Biochemist: How does a nanobody grip a site where hydrophobic side chains lie among glutamates, spread over a helix, strands and loops? It must cover the greasy parts without leaving buried charges unpaired.

The target is a bacterial OmpA family protein: MPTPNLTSETPESVTPAGPPPPARVEDTPVRESEVITEDGISTRDLEDLNRNSPLQPVFYGLDSSELDETGRAIVTSNAQVLKKYPGWAITVEGHCDERGTAEYNLALGELRAIAVKNYLVSLGIAPARILTVSYGKEFPFDSGHHDAAWAKNRRAHFVITSK

The starting nanobody is: EVQLVESGGGVVQPGGSLRLSCAASGFTISEISVYWYRQAAGIERELIASITLNGRTRYVDSVKGRFTISRDNSENTMYLQMNSLRAEDTGLYYCASPILVDIGGRIKFVAYWGQGTLVTVSS

Structural biologist: All structures and outcomes here come from computation, with no measurement behind them. Each trial is compared with the template, the best design so far. Numbering is sequential along each chain, not an antibody scheme.

Biochemist: Does the binder's A111→I, in CDR3, keep, gain or lose binding?

Structural biologist: It is predicted to lose binding. A111 rests against target helix residues E103 and L106, and the isoleucine variant has no reliable pose. A branched side chain may not fit.

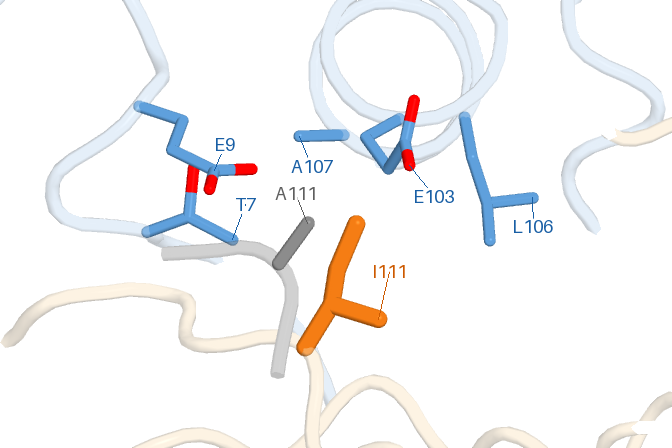
A111→I, with the old side chain gray, the new one orange, and target E103, L106 and A107 blue. Throughout, dashed lines are the polar contacts of just the one model drawn; the text goes by what most predictions agree on, which may be fewer bonds.

Biochemist: Does Y35→V, in CDR1, lose or gain affinity?

Structural biologist: It loses predicted affinity. Y35 contacts target L106, V133 and S134 and hydrogen-bonds to the S134 backbone. Valine lacks that reach and the hydroxyl, which may explain why the binder's placement becomes uncertain.

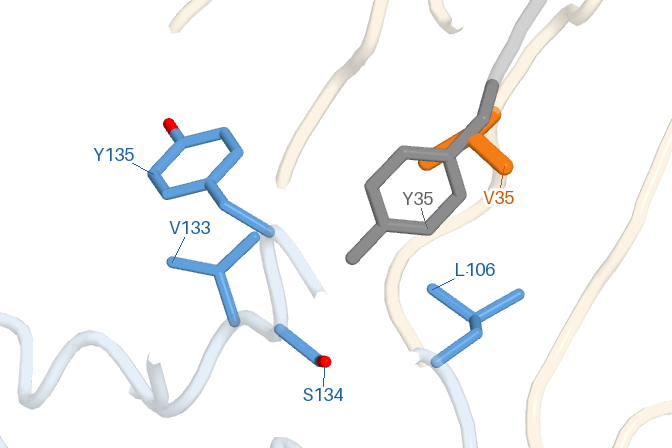
Y35→V with target L106, V133 and S134.

Biochemist: Is T57→Y, in CDR2, a downgrade?

Structural biologist: Yes, a large predicted downgrade. T57 has no stable target contact, yet the variant cannot be placed with confidence. The contacts do not explain this.

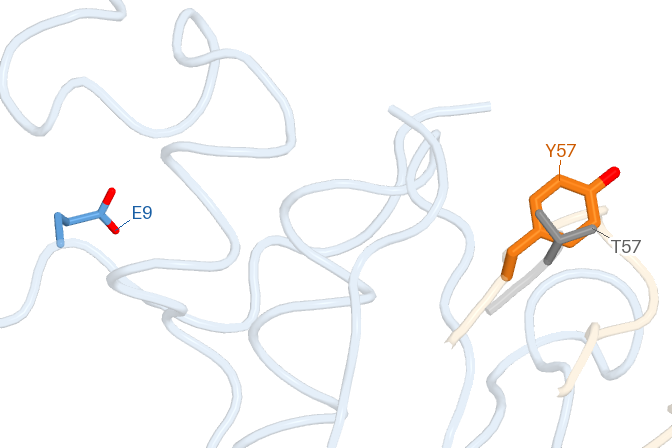
T57→Y with target E9.

Biochemist: Does Y59→L, also in CDR2, leave binding unchanged?

Structural biologist: No, modelled binding goes down, and the pose becomes unreliable. Y59 has no lasting target contact, so its ring may instead support the nanobody's own structure.

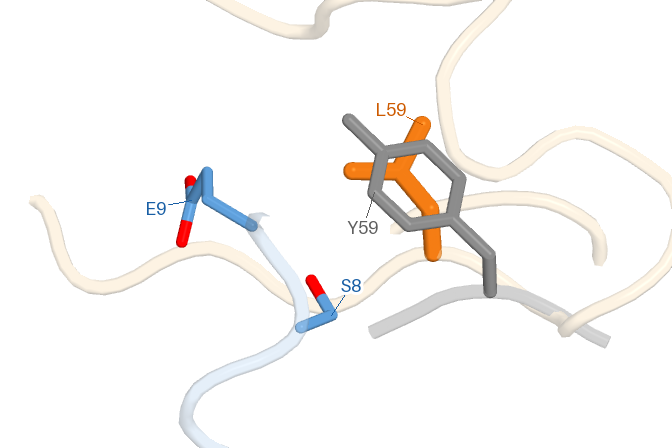
Y59→L with target S8 and E9.

Biochemist: Is Y35→M expected to keep, gain or lose binding?

Structural biologist: It is expected to lose a great deal, and no dependable pose emerges. Methionine cannot reproduce tyrosine's hydrogen bond to target S134, and its flexible chain probably replaces the ring poorly.

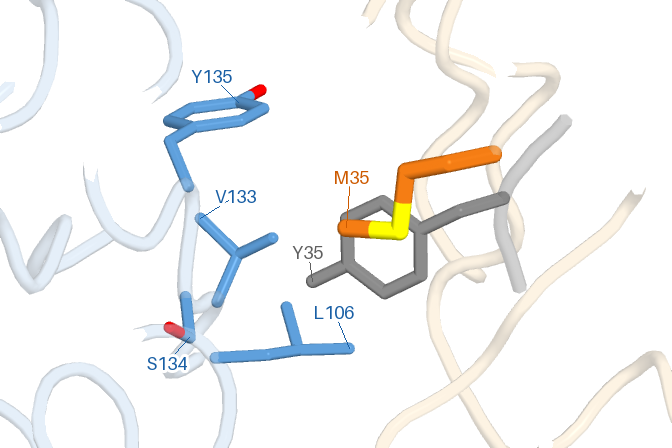
Y35→M with target L106, V133 and S134.

Biochemist: Does F109→L, in CDR3, lower or raise affinity?

Structural biologist: Predicted affinity rises greatly, and this becomes the template. Phenylalanine lies against target helix residues A107, E110, L111 and I114; leucine keeps all but I114. The pose shifts, adding packing of binder R45 against target E103 and binder W113 against target L106. The smaller side chain may let the nanobody settle better along the helix.

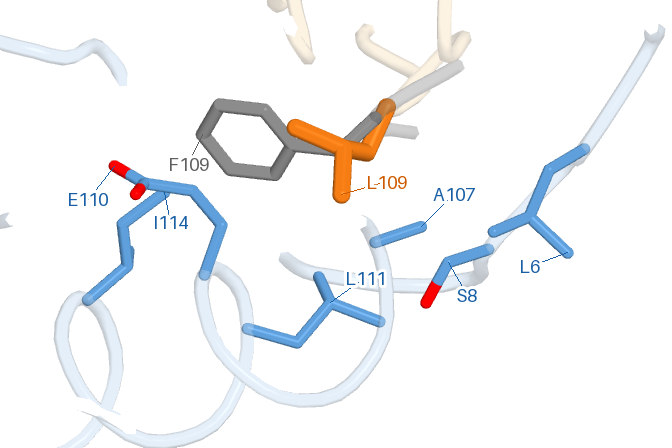
F109→L, the old binder laid onto the new pose, with target A107, E110, L111 and I114.

Biochemist: Should E31→I, in CDR1, count as a downgrade?

Structural biologist: Yes, a predicted downgrade. The pose moves, but neither side chain steadily touches the target, so the cause is unclear.

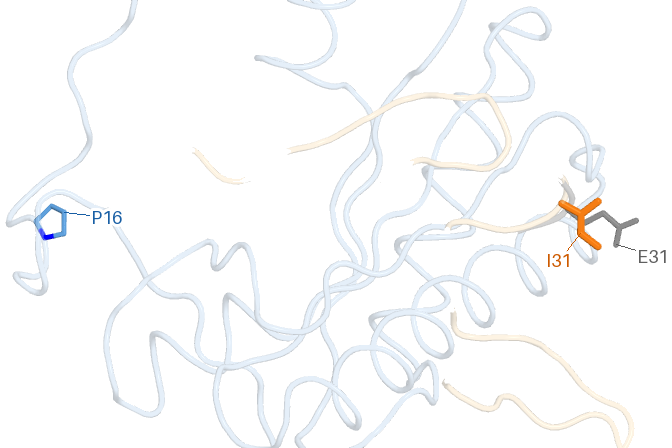
E31→I with target P16.

Biochemist: Is binding unchanged by Y112→R, in CDR3?

Structural biologist: Yes, predicted binding is about the same, and the template stays. Neither residue holds a target contact. As the pose shifts, binder A111 gains packing against target E103, while binder R45, L109 and W113 lose theirs against target E103, A107 and L106, respectively. Those contacts appear negotiable.

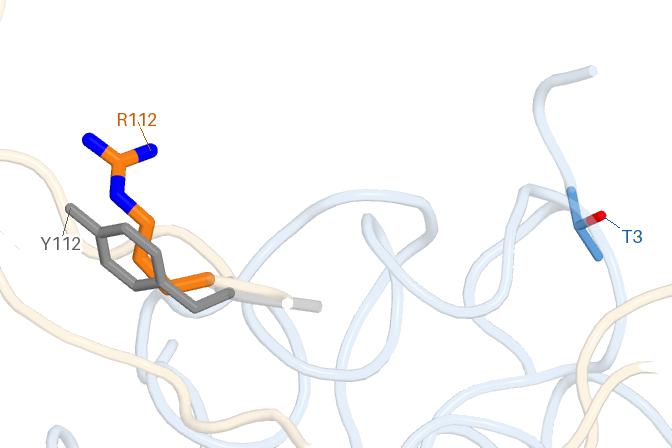
Y112→R with target T3.

Biochemist: Does A96→V, in CDR3, keep, gain or lose binding?

Structural biologist: It is predicted to lose heavily. Alanine only grazes target L106, whereas valine presses against it; the pose changes and binder W113 loses that leucine. The extra bulk may wedge the surfaces out of alignment.

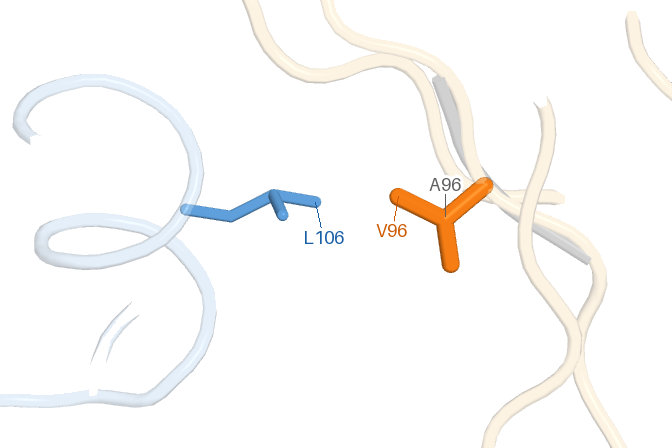
A96→V, the old binder laid onto the new pose, with target L106.

Biochemist: Which way does affinity move with Y35→F?

Structural biologist: Computed affinity falls sharply, with no trustworthy pose. This mutation removes only the hydroxyl, suggesting that the hydrogen bond to the target's S134 backbone matters and that a ring alone is insufficient.

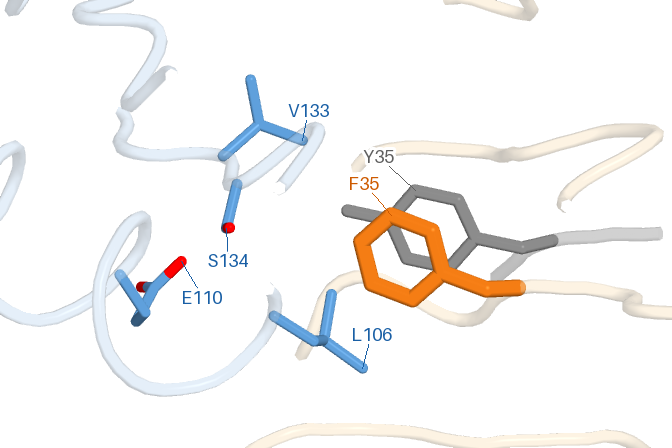
Y35→F with target L106, E110, V133 and S134.

Biochemist: Is R58→M, in CDR2, a step down from the template?

Structural biologist: Yes, a large step down in the prediction. Methionine retains arginine's packing against target Y135 and F139 but loses the salt bridge to target E93. The pose shifts, and binder R45 and T52 lose packing against target E103 and V133, respectively. Arginine seems to do two jobs, covering the aromatic rings and pairing with the acid.

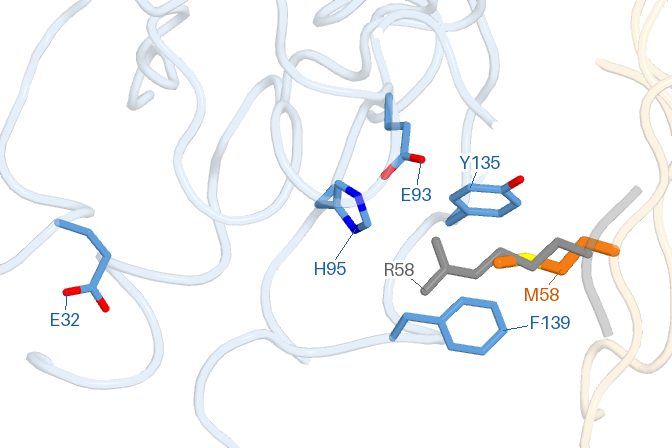
R58→M with target E93, H95, Y135 and F139.

Biochemist: Does L100→R, in CDR3, leave binding as it is?

Structural biologist: No, predicted binding drops steeply. Either residue only brushes target I114, and a charge may be unwelcome beside that hydrophobic side chain. The pose shifts and binder R45 and W113 lose packing, but Y112→R tolerates those same losses, so they are a weak explanation.

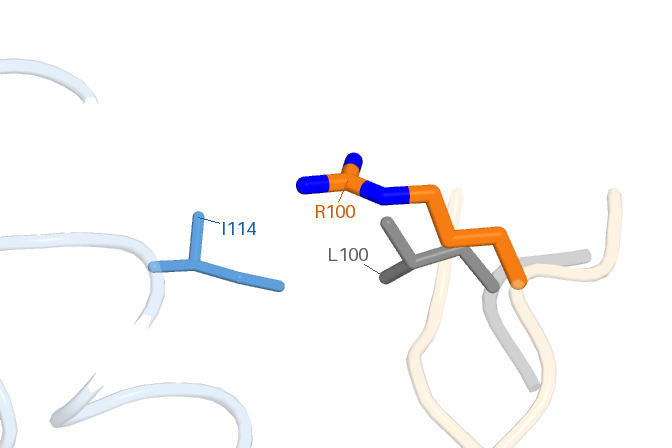
L100→R, the old binder laid onto the new pose, with target I114.

Biochemist: Should L53→P, in CDR2, keep, gain or lose binding?

Structural biologist: It is expected to gain binding, and it joins L109 in the template. Both leucine and proline contact target L131, though the pose shifts. Proline restricts the backbone and may hold the loop in a favorable shape.

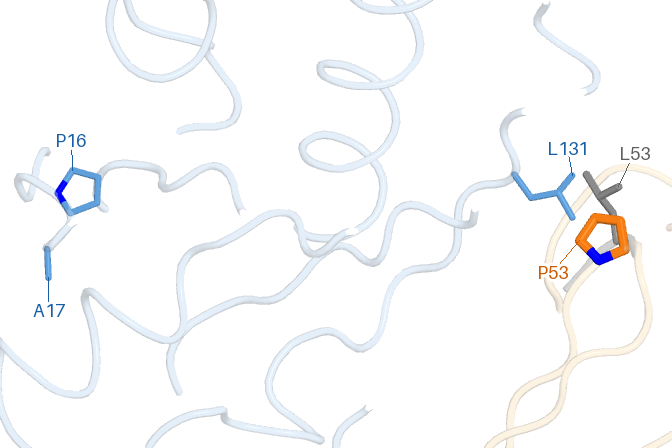
L53→P with target P16, A17 and L131.

Biochemist: Does I32→Y, in CDR1, lose or gain affinity?

Structural biologist: It gains predicted affinity and is carried into the template. Neither residue has a persistent target contact, so the benefit may be indirect, perhaps through support of the loop.

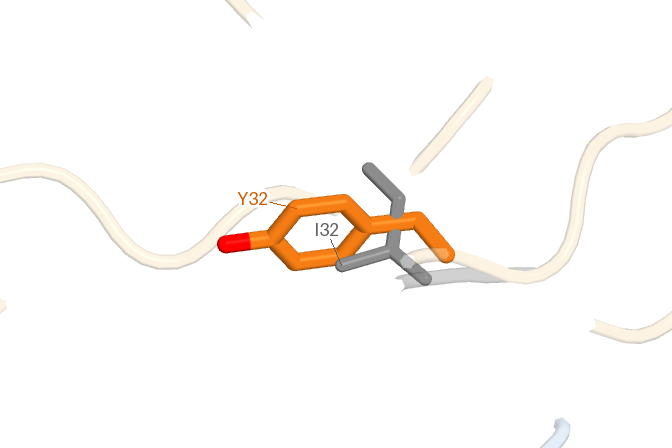
Close-up of I32→Y, with no target residue near enough to draw.

Biochemist: Is Y35→S a downgrade?

Structural biologist: Yes, a computed downgrade. Serine gives up tyrosine's contacts with target L106, V133 and S134, while the altered pose brings binder Y37 against target A102. Serine has a hydroxyl, but presumably cannot carry it far enough to reach the strand.

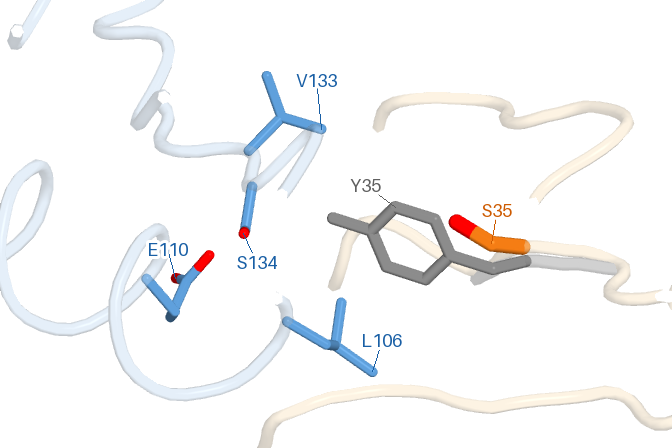
Y35→S with target L106, E110, V133 and S134.

Biochemist: Does R56→I, in CDR2, leave binding unchanged?

Structural biologist: Yes, essentially unchanged in the prediction, so the template keeps R56. Its salt bridge to target E93 disappears, and isoleucine makes no steady contact in return. Binder R58 pairs with the same glutamate, which may make a second arginine dispensable.

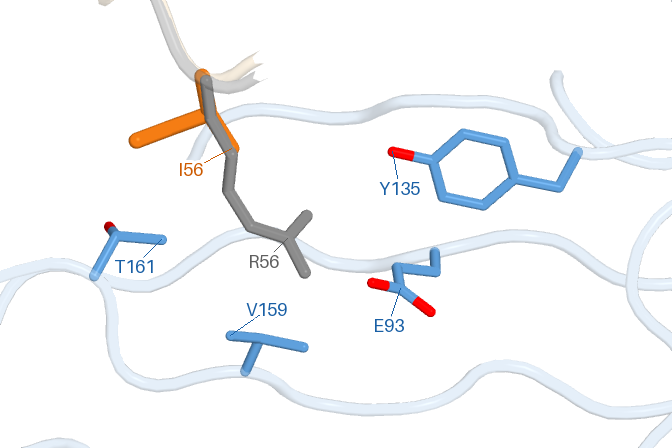
R56→I with target E93, Y135, V159 and T161.

Biochemist: Does I107→L, in CDR3, keep, gain or lose binding?

Structural biologist: It is predicted to keep about the same binding, and the template stands. The side chains are chemically similar, and neither consistently meets the target.

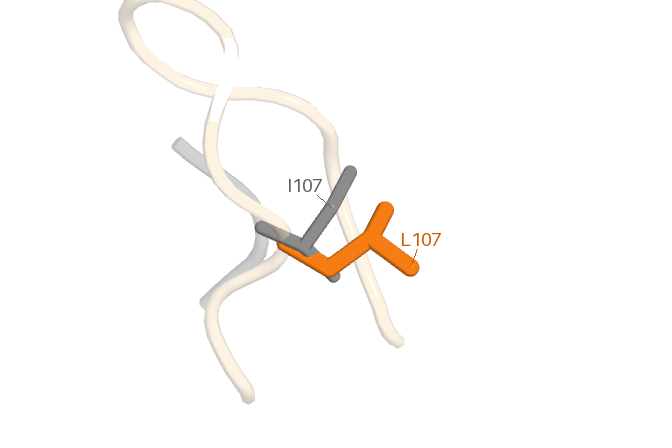
I107→L, the old binder laid onto the new pose, with no target residue near enough to draw.

Biochemist: Which design ranks best overall?

Structural biologist: The one carrying F109→L, L53→P and I32→Y. Its predicted binding is far better than the starting design's, and its interface is modelled with confidence.

Its sequence is: EVQLVESGGGVVQPGGSLRLSCAASGFTISEYSVYWYRQAAGIERELIASITPNGRTRYVDSVKGRFTISRDNSENTMYLQMNSLRAEDTGLYYCASPILVDIGGRIKLVAYWGQGTLVTVSS

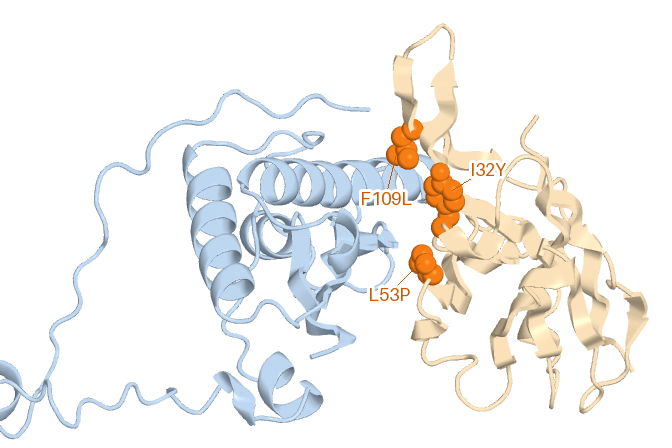
The final complex, with the target pale blue, the binder pale orange and the mutated side chains as orange spheres.

Biochemist: What does this target want from a binder?

Structural biologist: The predictions favor side chains that combine packing with a polar bond: tyrosine at binder position 35, reaching the target's S134 backbone, and arginine at 58, pairing with target E93 while covering Y135 and F139. They prefer leucine to phenylalanine at binder 109 against the helix, along with proline at 53 beside target L131 and tyrosine at 32 outside direct contact. Framework residues E44 and R45 also form salt bridges with target K137 and E103, respectively, though no trial tests them.

On the binder, the predictions disfavor enlarging the alanines at 96 and 111 near target L106, placing arginine at 100, or removing the hydroxyl at 35 or the charge at 58. Positions 56, 107 and 112 tolerate the mutations tried, but 31, 57 and 59 do not, so a residue without a target contact is not automatically free to change.